Type-1A pilin, from Enterobacterales, is a subunit of the hair-like type 1 pili on the bacterial surface. The target sequence, which may cover only one domain, is: MKKNLLASLIAATSIFAVNNALATDGTIDFTGEIIDQACELATGSDALKVNLGKVSKTALPTAGSTAAATKFTIKLINCPATVTTASVKFDAESYLGDDQVIKLKEETGVATGVGIQITDDANTVVPLFTASKNYPLQQNVENNLDFRARYIAKSSTVTPGPANATATFTINYN

The starting design is an 82-residue minibinder: SWRRDLDARMRLRAPDGDIIERRERLEFVRDGDRIYLEQGDRRQDFDFERRDDRRYRGRGTFDVEYDGRRLRARATPNVTLR

Here is the predicted structure of the unmutated complex.
């Protein structure tokens, strides 16, 4: 579960890696190997963008109310025979430290009192920074890992507005 | 809980023999019994073992993107605090 580091690290020559002249509190040396036991992501994206439309306060009358559950699918192809399950960890800014709720993107007129929650295909909440349940994988097929995103009220006084968020995700294979 | 700003050096061997090298800044975070690495809004938990007051050793596997492909990696990060 605790095993996903920064998939973007490998794809990028990041500007701060070039500019590390300032004093720091120490060093971390990663030594390792690519072990080639991963499926291919059919879309080529490791980020989830959530567009659930505008939030209506009549759909979210009390804290804990949910609305606008929308299915999304992470599609995996070319899974090697050595992996039989996968789980997904979502990373995003949490709503006021609540790791079960994604904070909305800051933008003009953004909805307030509401965040976005992810569930698995059995409607179990998948907290940020925590791997989902294991999904079974099969060879020679497109494997669809189904999730849902929904609004969740964090206040009794939700204001309407744009309600967008971005989360990155990492896939753990077993 | 505490946070430390670390210079990161990564060396990962690819299946074709290439060495993937990156240098980055990461935060090393301890919050209760959790230790994780943070870069922006992305967090990564490793199984870290404290070696002494200034040294930690981690172990884990994770997915990485290399040349447009998602591959799995295994790494043993070593932390030295100043």
């Amino acid at each position: 579960m605790k095993k996903n580091l920064l998939a973007s690290l490998i794809a990028a020559t990041s500007i701060f890696a070039v500019n590390n002249a300032l004093a720091t509190d120490g060093t971390i040396d990663f030594t390792g190997e690519i072990i080639d036991q991963a499926c291919e992501l059919a879309t080529g994206s490791d980020a989830l963008k959530v567009n659930l439309g505008k939030v209506s306060k009549t759909a979210l009358p009390t804290a804990g109310s949910t609305a606008a559950a929308t299915k999304f699918t992470i599609k995996l192809i070319n899974c090697p025979a050595t992996v039989t399950t996968a789980s997904v960890k979502f990373d995003a800014e949490s709503y006021l430290g609540d790791d079960q709720v994604i904070k909305l993107k800051e933008e003009t007129g953004v909805a307030t009192g509401v965040g976005i929650q992810i569930t698995d295909d059995a409607n179990t909440v998948v907290p940020l920074f925590t791997a989902s349940k294991n999904y079974p994988l099969q060879q020679n097929v497109e494997n669809n890992l189904d999730f849902r995103a929904r609004y969740i009220a964090k206040s009794s006084t939700v204001t309407p507005g744009p309600a967008n968020a971005t989360a990155t995700f990492t896939i753990n294979y077993n | 809980s505490w946070r430390r700003d670390l210079d990161a050096r990564m060396r990962l061997r690819a299946p074709d023999g290439d060495i993937i090298e990156r240098r980055e800044r990461l935060e090393f975070v301890r919050d209760g019994d959790r230790i994780y690495l943070e870069q922006g809004d992305r967090r990564q938990d490793f199984d870290f073992e404290r070696r002494d007051d200034r040294r930690y050793r981690g172990r884990g596997t994770f997915d990485v993107e290399y040349d447009g492909r998602r591959l799995r990696a295994r790494a043993t990060p070593n932390v030295t605090l100043r």

The site centres on an extended stretch of the target from T24 to L41, which offers backbone hydrogen bonds, the hydrophobic side chains of I28, F30 and I34, and several acidic residues. It also includes target residues around K89 to E93, F129 and Y173. All structures and binding effects described here are predicted by computation, and none has been measured in a laboratory.

Each variant is made from the parent sequence, meaning the best design up to that point. Mutations are always in the binder, and target residues are identified as such.

## Variant 1: E65→R

E65→R reverses a charge in strand 6. The starting design has no reliable bound pose, so E65 has no assignable contacts. The variant shows essentially unchanged predicted binding and is not kept. It also lacks a reliable pose, suggesting that this charge reversal alone cannot establish an interface.

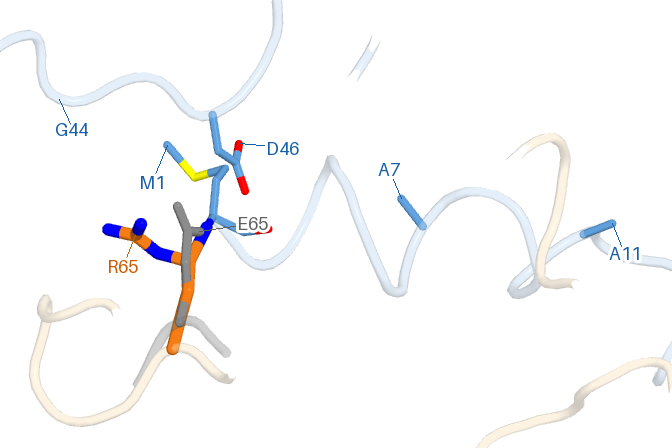
E65→R near target A7, A11 and D46, with the old side chain in gray, the new one in orange and target residues in blue. Only one of the repeated predictions is pictured each time, with dashes for its possible hydrogen bonds; the text counts only contacts that most of the models share.

## Variant 2: D41→Y, E65→Q

D41→Y in a loop and E65→Q in strand 6 replace acidic residues whose contacts are unknown. The pair seems to help predicted binding, and the variant becomes the parent sequence. A pose now emerges in which Y41 lies against target A92 and E93 and hydrogen-bonds to the latter, while Q65 makes no lasting contact. Replacing a carboxylate with a hydrogen-bond donor beside an acidic residue plausibly helps, although neither mutation is tried alone.

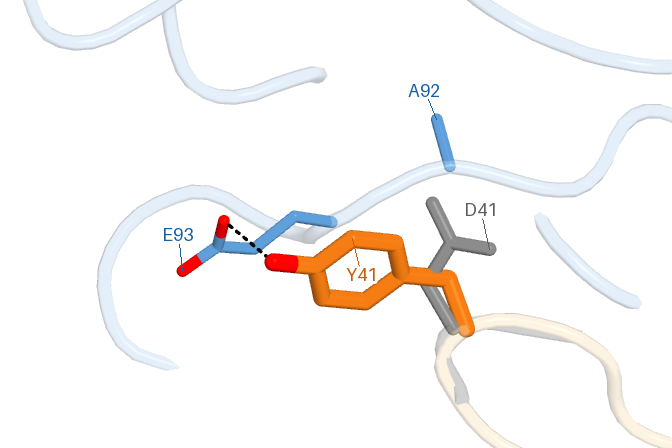
D41→Y with target A92 and E93.

## Variant 3: L6→F, R9→E, L37→K, F46→Y

In strand 1, L6 rests on target G26, T27 and I28, and R9 pairs its backbone with target I28 and F30. L37 in strand 3 covers those same hydrophobic residues, and loop residue F46 touches target F30. If tested, this variant is expected to come out behind the parent sequence, so it is dropped. No dependable pose remains. Placing a charged lysine against a hydrophobic patch is one likely cost.

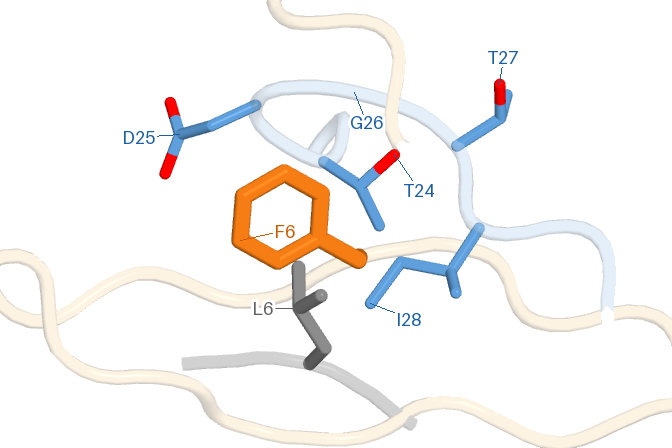
L6→F with target G26, T27 and I28.

## Variant 4: L6→M, L12→V, R70→H, L71→P

In strand 1, L6 contacts target G26 to I28 and L12 contacts target G32. In strand 7, R70 grazes target A38 and L41, and L71 meets target I34. The prediction places the variant level with the parent sequence, which stays. M6, V12 and P71 retain the old contacts, with M6 adding target D25, while H70 has no steady partner. Gains elsewhere, at target F30 and E40, may offset losses at target T31 and I28.

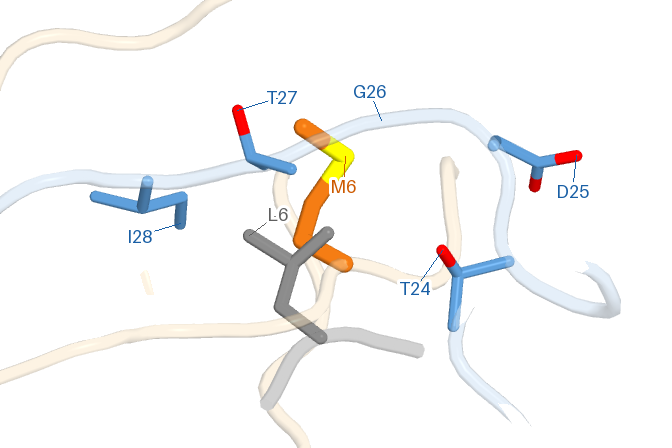
L6→M with target D25 to I28.

## Variant 5: L71→Y

L71→Y puts an aromatic ring at the strand 7 position that touches target I34. With this mutation, predicted binding improves, and it is carried forward. Y71 keeps target I34 and extends to target D36 and Q37, while binder M10, F48 and Y66 pick up contacts too. Leucine and proline here reach only target I34, so the advantage probably comes from a larger side chain that spans hydrophobic and polar surface.

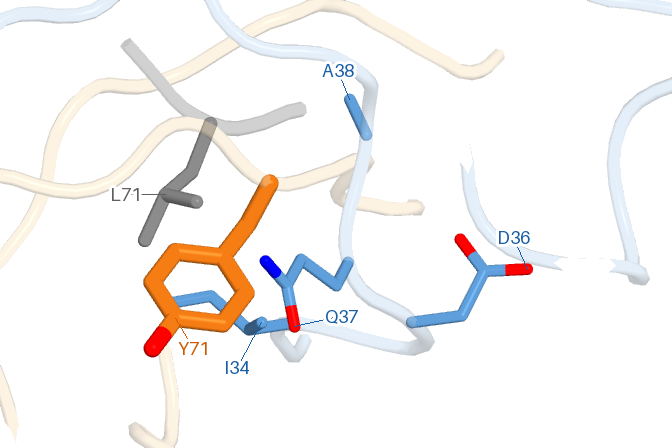
L71→Y with target I34, D36 and Q37.

## Variant 6: P15→A, L37→T

Loop residue P15 sits against target I34, and L37 in strand 3 against target I28 and F30. Against the parent sequence, the variant loses heavily on predicted affinity and is discarded. It can no longer be placed reliably on the target. Both mutations shrink side chains that cover the target's hydrophobic residues, which probably leaves that surface poorly buried.

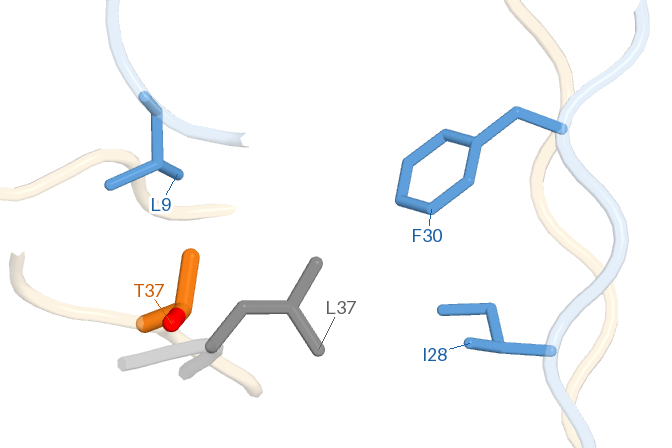
L37→T, laid onto the parent's pose, with target L9, I28 and F30.

## Variant 7: D7→E

D7 in strand 1 touches and hydrogen-bonds to target T24, and pairs its backbone with target G26 and I28. The D7→E variant shows about the same computed binding and is not adopted. E7 loses target T24 but preserves the backbone pairing, which suggests that the contact with T24 is dispensable here.

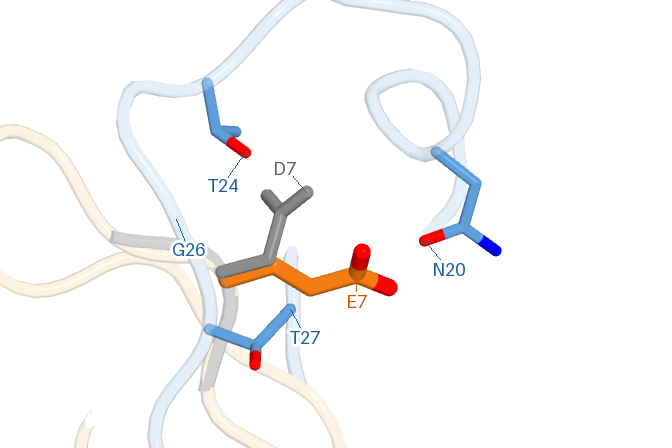
D7→E with target T24, G26 and T27.

## Variant 8: Y41→F, R43→N, R69→G, R74→S

Y41 hydrogen-bonds to target E93. R43 in strand 4 forms a salt bridge with target D99 and contacts target K89 and F129. In strand 7, R69 brushes target Q37 and E40, while R74 pairs with the backbone of target E33 and leans on target I35. These mutations seem to hurt predicted binding badly and are rejected. With no trustworthy pose, the cause is uncertain, but removing a hydroxyl and several positive charges probably suits this acidic surface poorly.

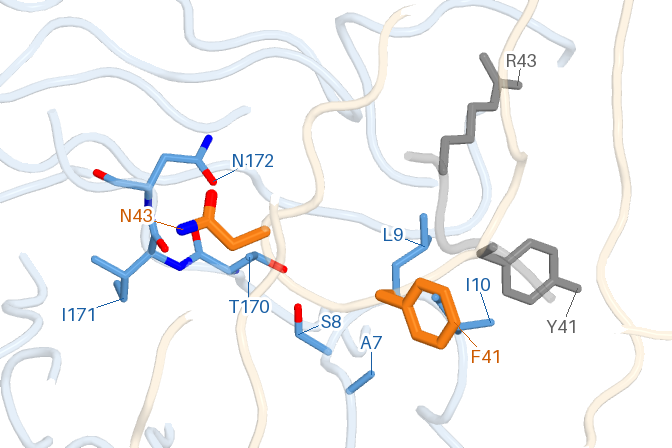
Y41→F and R43→N, laid onto the parent's pose, with target A7 to I10 and T170 to N172.

## Variant 9: D7→N, R13→Y, R43→Q, R82→M

D7 and R13 pair strand 1 with the target backbone, R43 bridges to target D99, and the terminal R82 contacts target T24 to G26. The variant is predicted to come out far behind the parent sequence and is dropped. Backbone pairing survives, but Q43 loses the salt bridge, N7 and M82 lose hydrogen bonds to target T24, and binder F48 leaves target I28. Since D7→E gives up its T24 bond harmlessly, the lost arginines are the likelier cause.

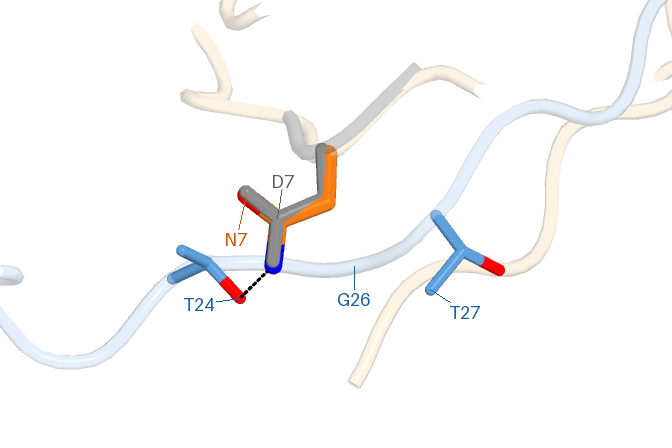
D7→N with target T24, G26 and T27.

## Variant 10: E24→Q, F46→Y, Q65→K, P77→H

E24 in strand 2 hydrogen-bonds to target A11, and F46 touches target L9 and F30. Q65 pairs with the backbone of target L6, and P77 in strand 7 covers target I28 and F30. The prediction places this variant above the parent sequence, which it replaces. Q24 now meets target F16, K65 adds packing against target L6, H77 keeps proline's partners, and Y46 makes only glancing contact. Binder R43 also gains a backbone hydrogen bond to target D91. A more positive charge, or a more regular strand without proline, may contribute.

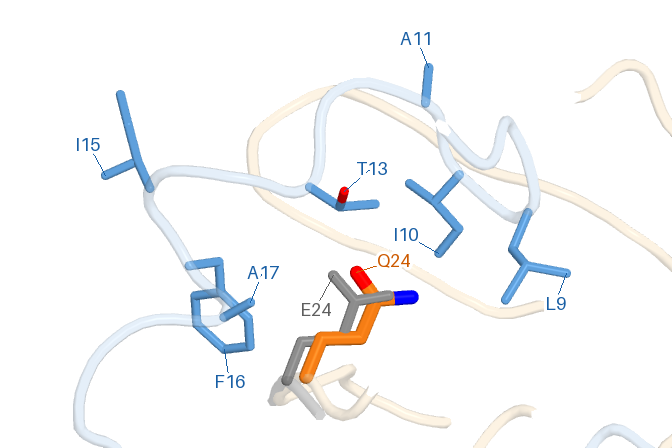
E24→Q with target A11 and F16.

## Variant 11: M10→Y, R22→F, K65→S, H77→T

M10 in strand 1 touches target L5 and F30, and R22 in strand 2 hydrogen-bonds to the backbone of target L5. K65 contacts target L6, and H77 target I28 and F30. When these mutations are introduced, modelled binding is greatly weakened, so the parent sequence stays. Y10, F22 and S65 shift to target A7 to L9, binder I20, L26 and Q39 lose contacts, and T77 keeps its partners. The bulky new rings may displace the target's N-terminal segment.

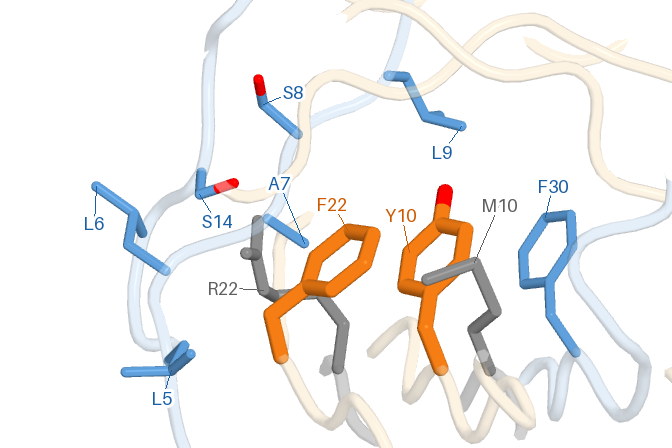
R22→F and M10→Y with target L5 to L9 and F30.

## Variant 12: R4→M, V64→I

R4 in strand 1 lies against target D25, and V64 in strand 6 nestles among target L5, A7 and I34. The variant loses to the parent sequence by a wide margin on predicted affinity and is discarded. M4 still touches target D25, but I64 retains only target I34, and binder D5 now sits close to the like-charged target D25. Crowding at position 64 and charge repulsion are both plausible causes.

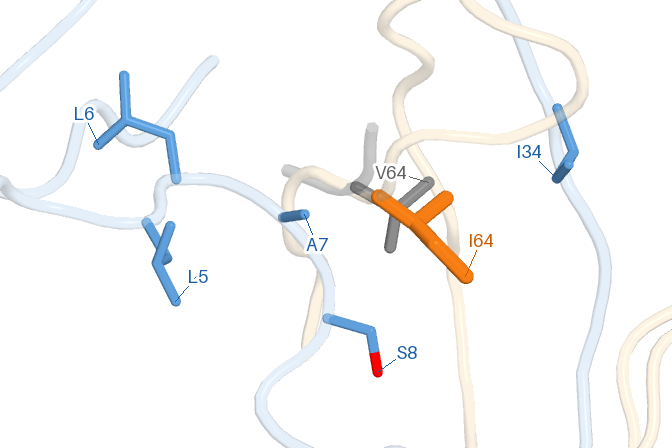
V64→I with target L5, A7 and I34.

## Variant 13: R4→N

R4→N changes only the arginine beside target D25. The variant shows essentially unchanged predicted binding and is not kept. N4 maintains the contact, although binder R72 loses target V83. Position 4 apparently needs no positive charge, so the previous loss more likely reflects I64 or something specific to methionine.

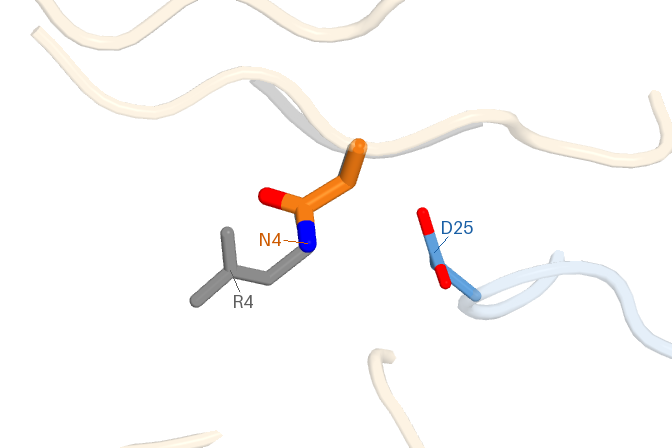
R4→N with target D25.

## Variant 14: R22→L, L26→P

Both mutations fall in strand 2, where R22 contacts target L5 and L26 rests on target I10 and F30. The pair seems to hurt computed binding and is dropped. L22 has no stable contact, and P26 leaves target F30 and only skims target I10. Binder D5 again approaches target D25. Lost hydrophobic cover, perhaps with proline distorting this strand, could explain the result.

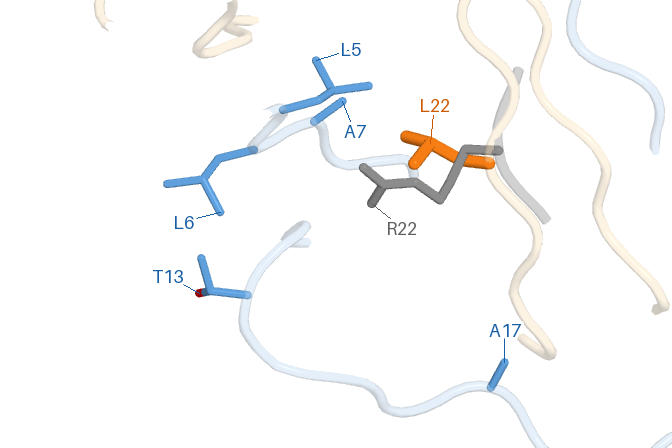
R22→L with target L5, L6 and A7.

## Variant 15: D5→N, D7→E, D63→E, R74→K

All of these residues make backbone hydrogen bonds: D5 with target D25, D7 with target G26 and I28, D63 in strand 6 with target S8, and R74 with target E33. If tested, the variant is expected to come out ahead of the parent sequence, and it is carried forward. N5, E7 and K74 preserve their pairing, while E63 now touches target A38 and hydrogen-bonds to target Y173. Several contacts with target L5 disappear. Glutamate's longer reach and the removal of a negative charge beside target D25 are plausible benefits, though neither is isolated.

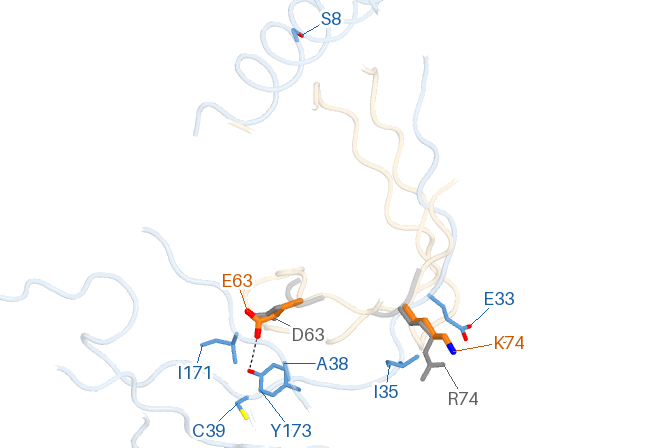
D63→E and R74→K with target E33, I35, A38 and Y173.

## Variant 16: M10→R, R42→K, F48→L, E63→M

M10 touches target F30, R42 in strand 4 touches target D91, loop residue F48 meets target I28, and E63 hydrogen-bonds to target Y173. The prediction places the variant far below the parent sequence, and it is rejected. R10 and K42 keep their partners, L48 loses steady contact, and M63 lies against target Y173 without the hydrogen bond. These losses, together with a charge placed against target F30, probably share the blame.

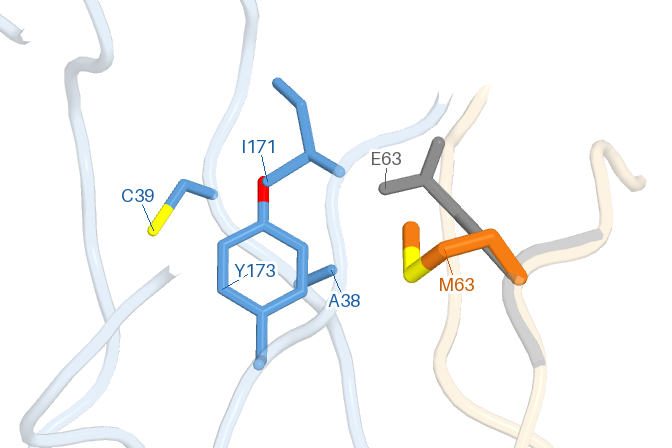
E63→M with target A38 and Y173.

## The best design

Variant 15 is the best overall: SWRRNLEARMRLRAPDGDIIERRQRLEFVRDGDRIYLEQGYRRQDYDFERRDDRRYRGRGTFEVKYDGRRYRAKATHNVTLR

It carries D5→N, D7→E, E24→Q, D41→Y, F46→Y, D63→E, E65→K, L71→Y, R74→K and P77→H. Its predicted binding is far better than that of the starting design, and its interface is modelled with confidence.

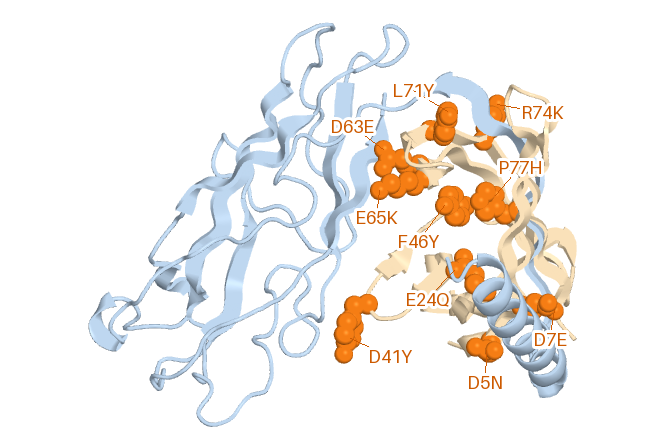
The final complex, with the target in pale blue, the binder in pale orange and side chains that differ from the start as orange spheres.

## What this target wants

The predictions favor a binder that holds the target's extended segment between two strands. Binder strand 1 pairs with the target backbone through positions 5, 7, 9, 11 and 13, and strand 7 through 70, 72, 74, 76, 78 and 80. Pairing alone appears insufficient, since variants that retain it can still fall far behind. Target I28, F30 and I34 call for hydrophobic cover, supplied by binder L6, M10, P15, L26, L37, F48 and V64. Tyrosine at binder position 71 is the one predicted gain traced to a single mutation.

Around this core, the favored designs use polar side chains: tyrosine at 41 for target E93, glutamate at 63 for target Y173, a neutral amide at 5 beside target D25, and arginines at 9 and 72 for target D29 and D36. These preferences are less certain, resting on combined mutations or on contacts alone. Binder position 4 accepts asparagine, and position 7 accepts either acid.

The predictions argue against shrinking or charging the hydrophobic cover, adding bulk around binder positions 10 and 64, putting proline at 26, and stripping several arginines from the face that meets this acidic site.